# Side-chain choices in a minibinder against an HNH endonuclease 5 domain-containing protein

This site on an HNH endonuclease 5 domain-containing protein posed a problem of mixed chemistry. Its strands presented leucines and a tyrosine among acidic and basic residues, so a binder had to cover nonpolar surface while accommodating charges of both signs.

Target sequence: MNKGYERKELYPIENVLSKILSTSMKKKAEGSVDFDGDGINMASQRYKVFKEKGTVCSSCGLKGLYFAKERSGNARRYHFNLYGLNDEGEEVMMTKDHIVPKSLGGTNELSNYQTMCEPCNMAKGKQI

Starting design, a helical minibinder of 84 residues: MSRLELARRQLALLESDPLYARNFIELVLGERFIARSGGKDREAIKAMVKAVVEELPPEVLKEIGREVFRRRIEELEEEERRRR

All structures and outcomes here were computed, with each effect judged from a predicted interface and none measured.

In the starting model, the binder's first helix lay against target L10, P12, Y66 and E91, and its second against target K63, L65, Y66, L85 and D87. Each variant was built on and compared with the current lead, initially the starting design. Residues below belong to the binder unless marked as the target's.

## Q10I and N23D

The variant combining Q10I and N23D ranked far worse. Q10 in helix 1 had hydrogen-bonded to target Y66, and N23 in helix 2 to target K63. Isoleucine cannot form a side-chain hydrogen bond, which may have mattered, but the variant had no reliable placement and the two effects could not be separated.

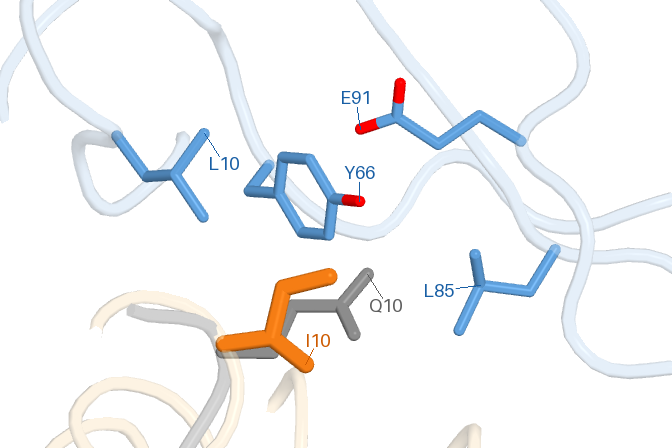
Q10I overlaid on the earlier pose near target Y66, with the old side chain gray, the new one orange and target residues blue. Throughout, dashed lines are the polar contacts of just the one model drawn; a bond that most other predictions lack is treated as absent in the text.

## E26D and R72L

With E26D and R72L, the modelled interaction got weaker. E26 had formed a salt bridge with target K63, while R72 in helix 4 had only grazed target G89. Aspartate keeps the charge with less reach, so the bridge may have suffered, although the new geometry was uncertain.

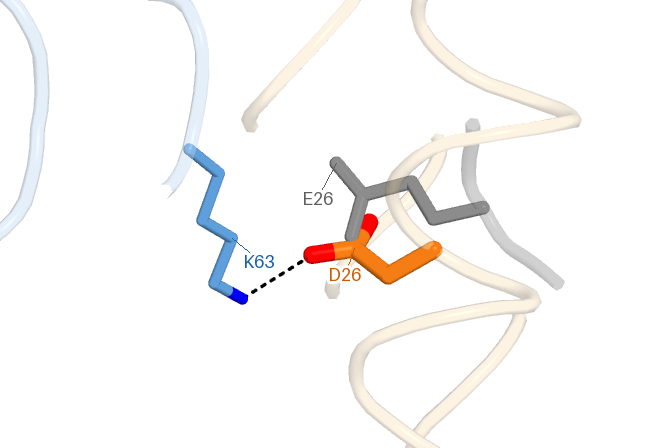
E26D beside target K63.

## R9P and L27V

Together, R9P and L27V were predicted to be damaging. R9 had rested against target L10, and L27 against target L85. No dependable pose emerged, but proline could have distorted helix 1, and the shorter, branched valine could have fitted helix 2 less well.

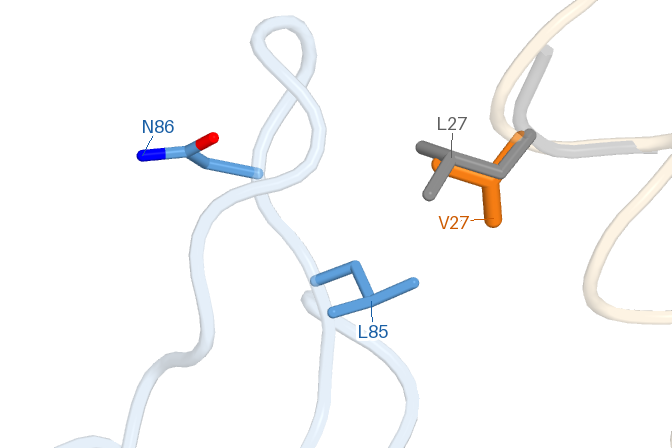
L27V overlaid on the earlier pose near target L85 and N86.

## R72K

R72K alone ranked worse. Lysine preserved the positive charge, yet the binder could no longer be placed with confidence. The arginine's marginal contact with target G89 did not explain this result.

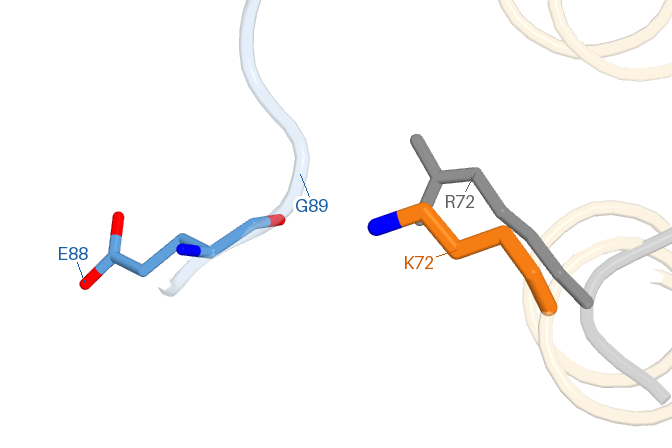
R72K overlaid on the earlier pose near target E88 and G89.

## Q10M

Q10M weakened the modelled interaction. Glutamine had both lain against target Y66 and hydrogen-bonded to it, whereas methionine offers similar size without the amide. The new arrangement was unresolved, but this result and the earlier variant containing Q10I both fitted a preference for a polar partner beside the tyrosine.

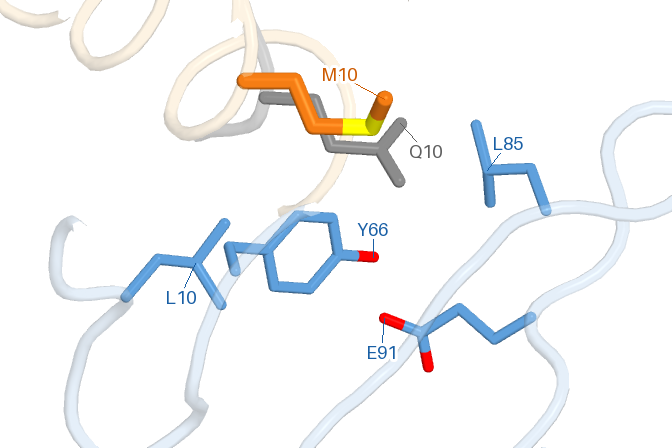
Q10M among target L10, Y66, L85 and E91.

## L19N and L27F

L19N with L27F ranked better, and this variant became the current lead. Position 19 made no lasting target contact before or after. At position 27, leucine had touched target L85, whereas phenylalanine lay against target K63, whose long side chain offers nonpolar surface.

Elsewhere, L6 reached target L10, V28 met target L85, and R32 hydrogen-bonded to the backbone of target D87. E31 also lost its close approach to that aspartate, possibly easing repulsion. Neither mutation could be credited alone.

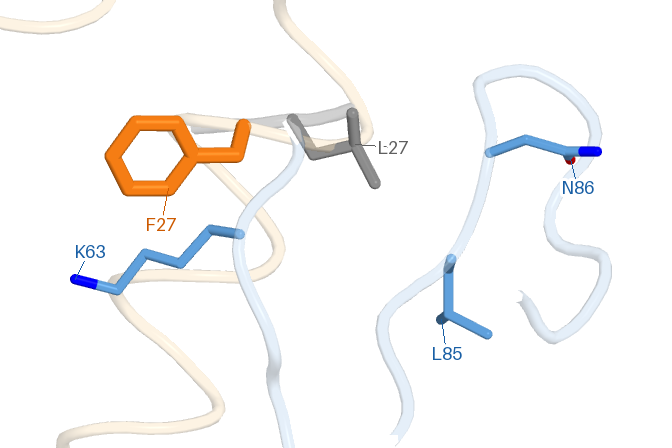
L27F near target K63, L85 and N86.

## Y20S and F24W

The pair Y20S and F24W was predicted to be severely damaging. Y20 had covered target L65 and Y66, and F24 had sat against target L85. Serine would leave much of that patch uncovered, while tryptophan might crowd it. Without a trustworthy pose, both remained inferences.

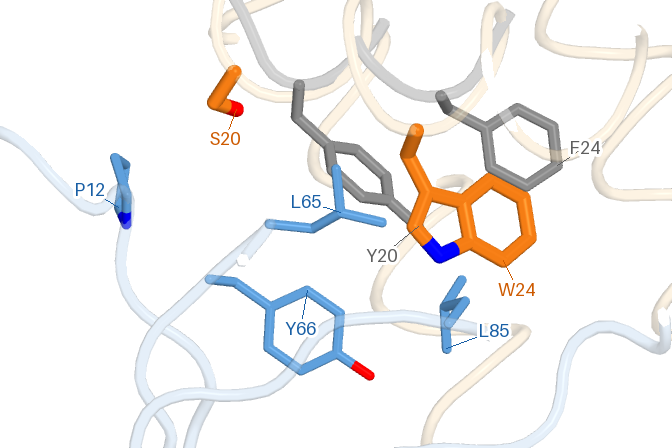
Y20S and F24W overlaid on the earlier pose near target L65, Y66 and L85.

## L6K and D17H

L6K and D17H made the modelled interaction much weaker. L6 had contacted target L10 and E91, and D17, in the loop after helix 1, had touched target P12. Lysine might have paired with the target's glutamate, but a charge beside the target's leucine could have been costly. The new contacts were too uncertain to tell.

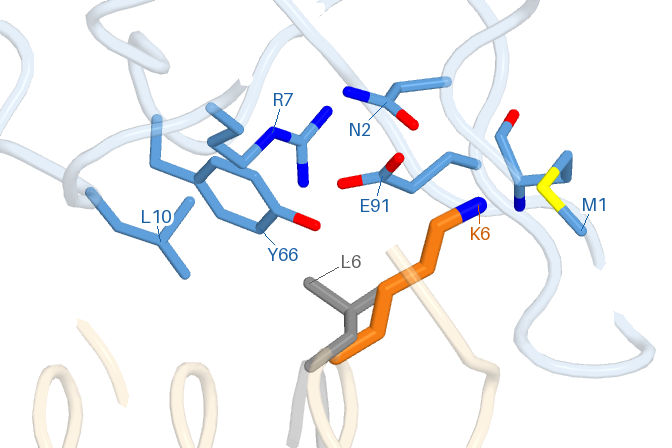
L6K overlaid on the earlier pose near target R7, L10 and E91.

## R3E and F27N

R3E with F27N was predicted to be tolerated, ranking about level with the current lead, which was retained. Position 3 had no persistent target contact in either form. N27 still touched target K63 and added hydrogen bonds to the backbones of target K63 and L85, while R42 gained one to the backbone of target C60. These gains may have offset the loss of V28's contact with target L85 and R32's bond to target D87.

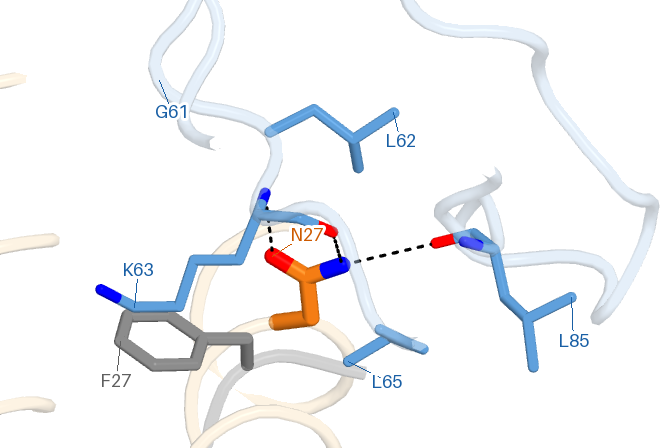
F27N near target L62, K63 and L85.

## D17I and V28L

Introducing D17I and V28L gave a far worse ranking. D17 had adjoined target P12, and V28 target L85, but their replacements could not be located reliably. Isoleucine may have disturbed the loop, or the larger leucine may have crowded helix 2 against the target.

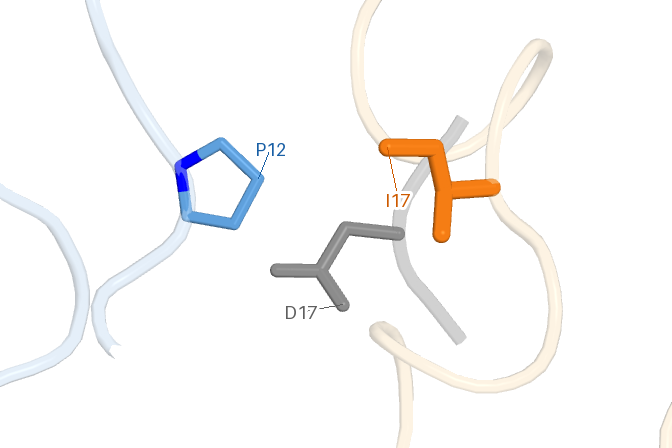
D17I overlaid on the earlier pose beside target P12.

## L6A and R9M

The modelled interaction weakened sharply with L6A and R9M. In the current lead, R9 lay along target E9 and L10 and formed a salt bridge with the glutamate. Methionine removed the necessary charge, while alanine shortened the side chain that had reached target L10 and E91. Either loss could explain the poorly defined complex.

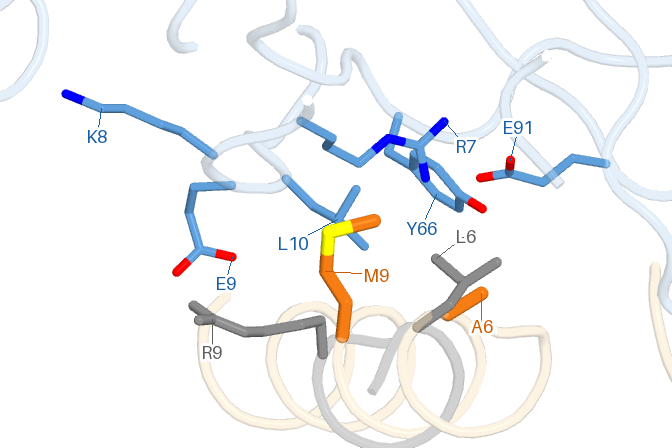
L6A and R9M overlaid on the earlier pose near target E9, L10 and E91.

## R9K and D17E

R9K and D17E together ranked far worse. Both charges were conserved, yet no convincing binding mode remained. Shape probably mattered at one position or both: arginine's broad charged group beside target E9, or aspartate's short side chain beside target P12.

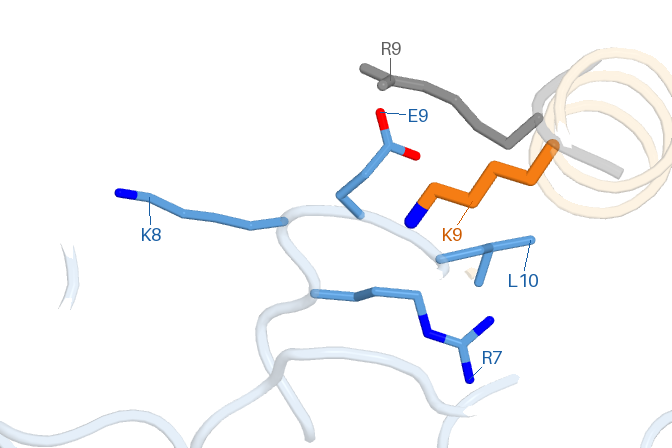
R9K overlaid on the earlier pose near target E9 and L10.

## L6E and K46R

Combining L6E with K46R was predicted to be highly damaging. K46 in helix 3 had made no regular target contact, making the acid introduced near target L10 and E91 the likelier cause. Repulsion and lost nonpolar contact were both plausible, though the variant's placement was unclear.

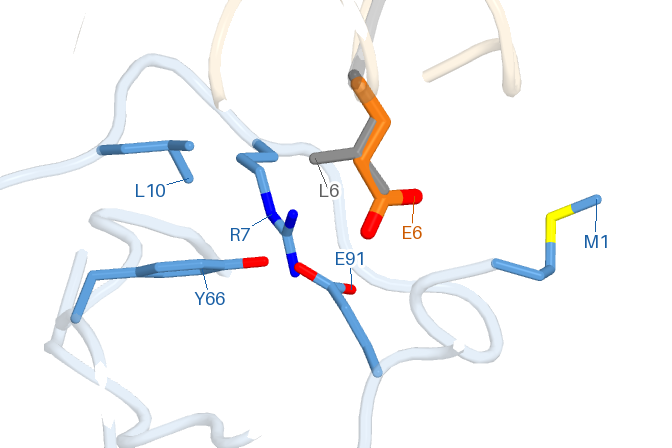
L6E overlaid on the earlier pose near target L10 and E91.

## Y20F

Y20F strengthened the modelled interaction and was carried into the current lead. The ring still covered target L65 and Y66, and only its hydroxyl was gone. This suggested that the patch favored a fully nonpolar ring, perhaps because burying a hydroxyl costs its bonds to water.

N23 also regained its hydrogen bond to target K63, and F27 shifted from target K63 to target N86. The improvement came even though V28 left target L85, R32 lost its backbone bond to target D87, and E31 again approached that residue's negative charge.

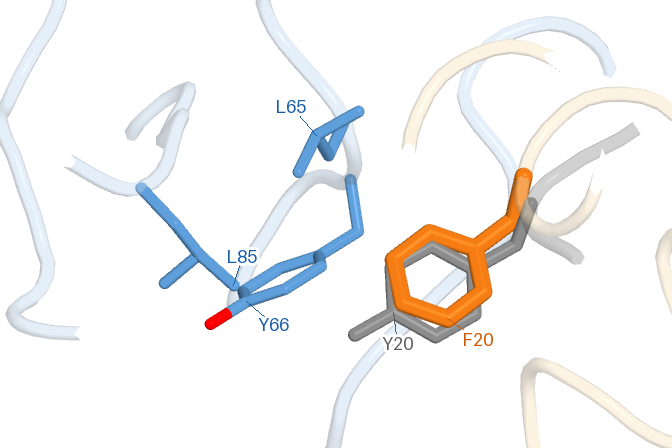
Y20F near target L65, Y66 and L85.

## F27L and R72K

The variant with F27L and R72K ranked far better and became the current lead. F27 had touched target L62, L85 and N86, whereas the restored leucine kept only target L85. K72 lacked even the arginine's faint contact with target G89.

These contacts did not explain so large a gain. R72K alone had ranked worse in the starting design, and L27F had belonged to an improving pair. The effects may therefore have depended on each other or on N19 and F20, which were now present.

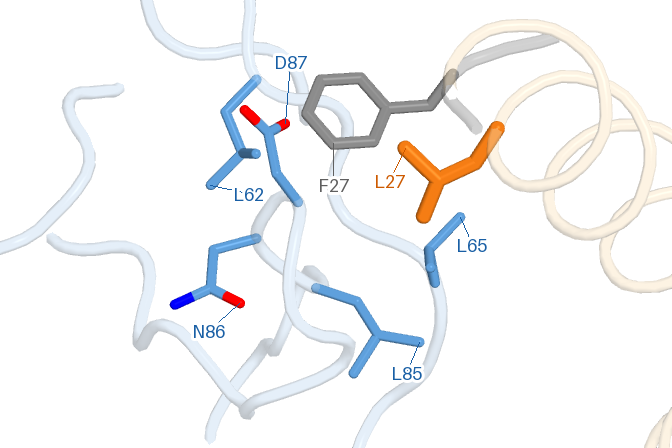
F27L near target L62, L85 and N86.

## M1I and E26K

M1I with E26K left the modelled interaction far weaker. The salt bridge from E26 to target K63 gave way to two neighboring positive charges, the most likely cause. However, I1 only brushed target M1 and R7, where methionine had rested against that arginine, and R9 lost its packing against target E9.

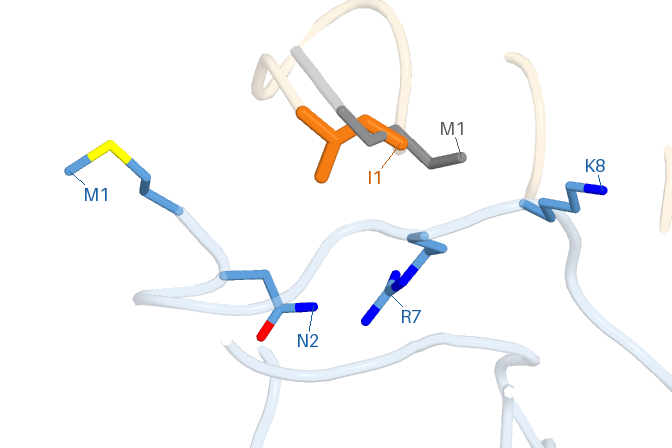
Binder mutation M1I near target M1, N2, R7 and K8.

## R9Q and L13W

R9Q and L13W were predicted to be very damaging in combination. Glutamine could not preserve R9's salt bridge to target E9, and tryptophan may have been too large for L13's place against target P12 and Y66. The complex was too uncertain to distinguish these explanations.

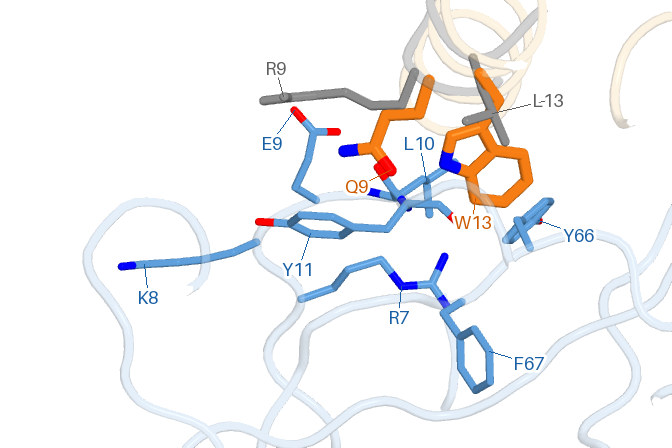
R9Q and L13W overlaid on the earlier pose near target E9, L10 and Y66.

## The design with L19N, Y20F and R72K

The best design overall carried L19N, Y20F and R72K, with position 27 back at leucine. It ranked far better than the start, and its interface was predicted with confidence.

Final sequence: MSRLELARRQLALLESDPNFARNFIELVLGERFIARSGGKDREAIKAMVKAVVEELPPEVLKEIGREVFRRKIEELEEEERRRR

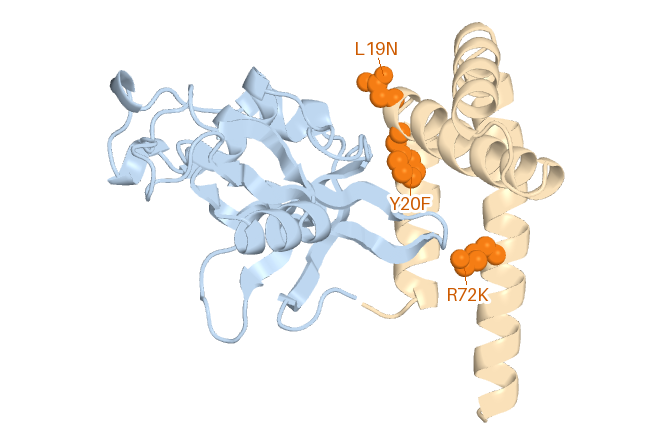
The final complex, with the target pale blue, the binder pale orange and side chains that differ from the start as orange spheres.

## What the predictions favored

The predictions favored a nonpolar center, with L13 against target P12 and Y66, F20 over target L65 and Y66, and F24 and L27 against target L85. Phenylalanine over tyrosine at position 20 was the only gain isolated by a single mutation. Position 27 was more permissive, accommodating phenylalanine or a backbone-bonding asparagine in some combinations.

Around this center, the preferred polar groups had specific partners: R9 with target E9, Q10 with target Y66, and N23 and E26 with target K63. Leucine at position 6 and aspartate at 17 also appeared worth keeping, although they were only ever replaced alongside other mutations. E31 remained close to target D87, a possible repulsion that no variant tested directly.

The rankings argued against a nonpolar residue at position 10. On the less direct evidence of paired mutations, they also discouraged charged or very small residues at 6, any tested substitute for arginine at 9, serine at 20, tryptophan at 13 or 24, and a shortened or reversed charge at 26.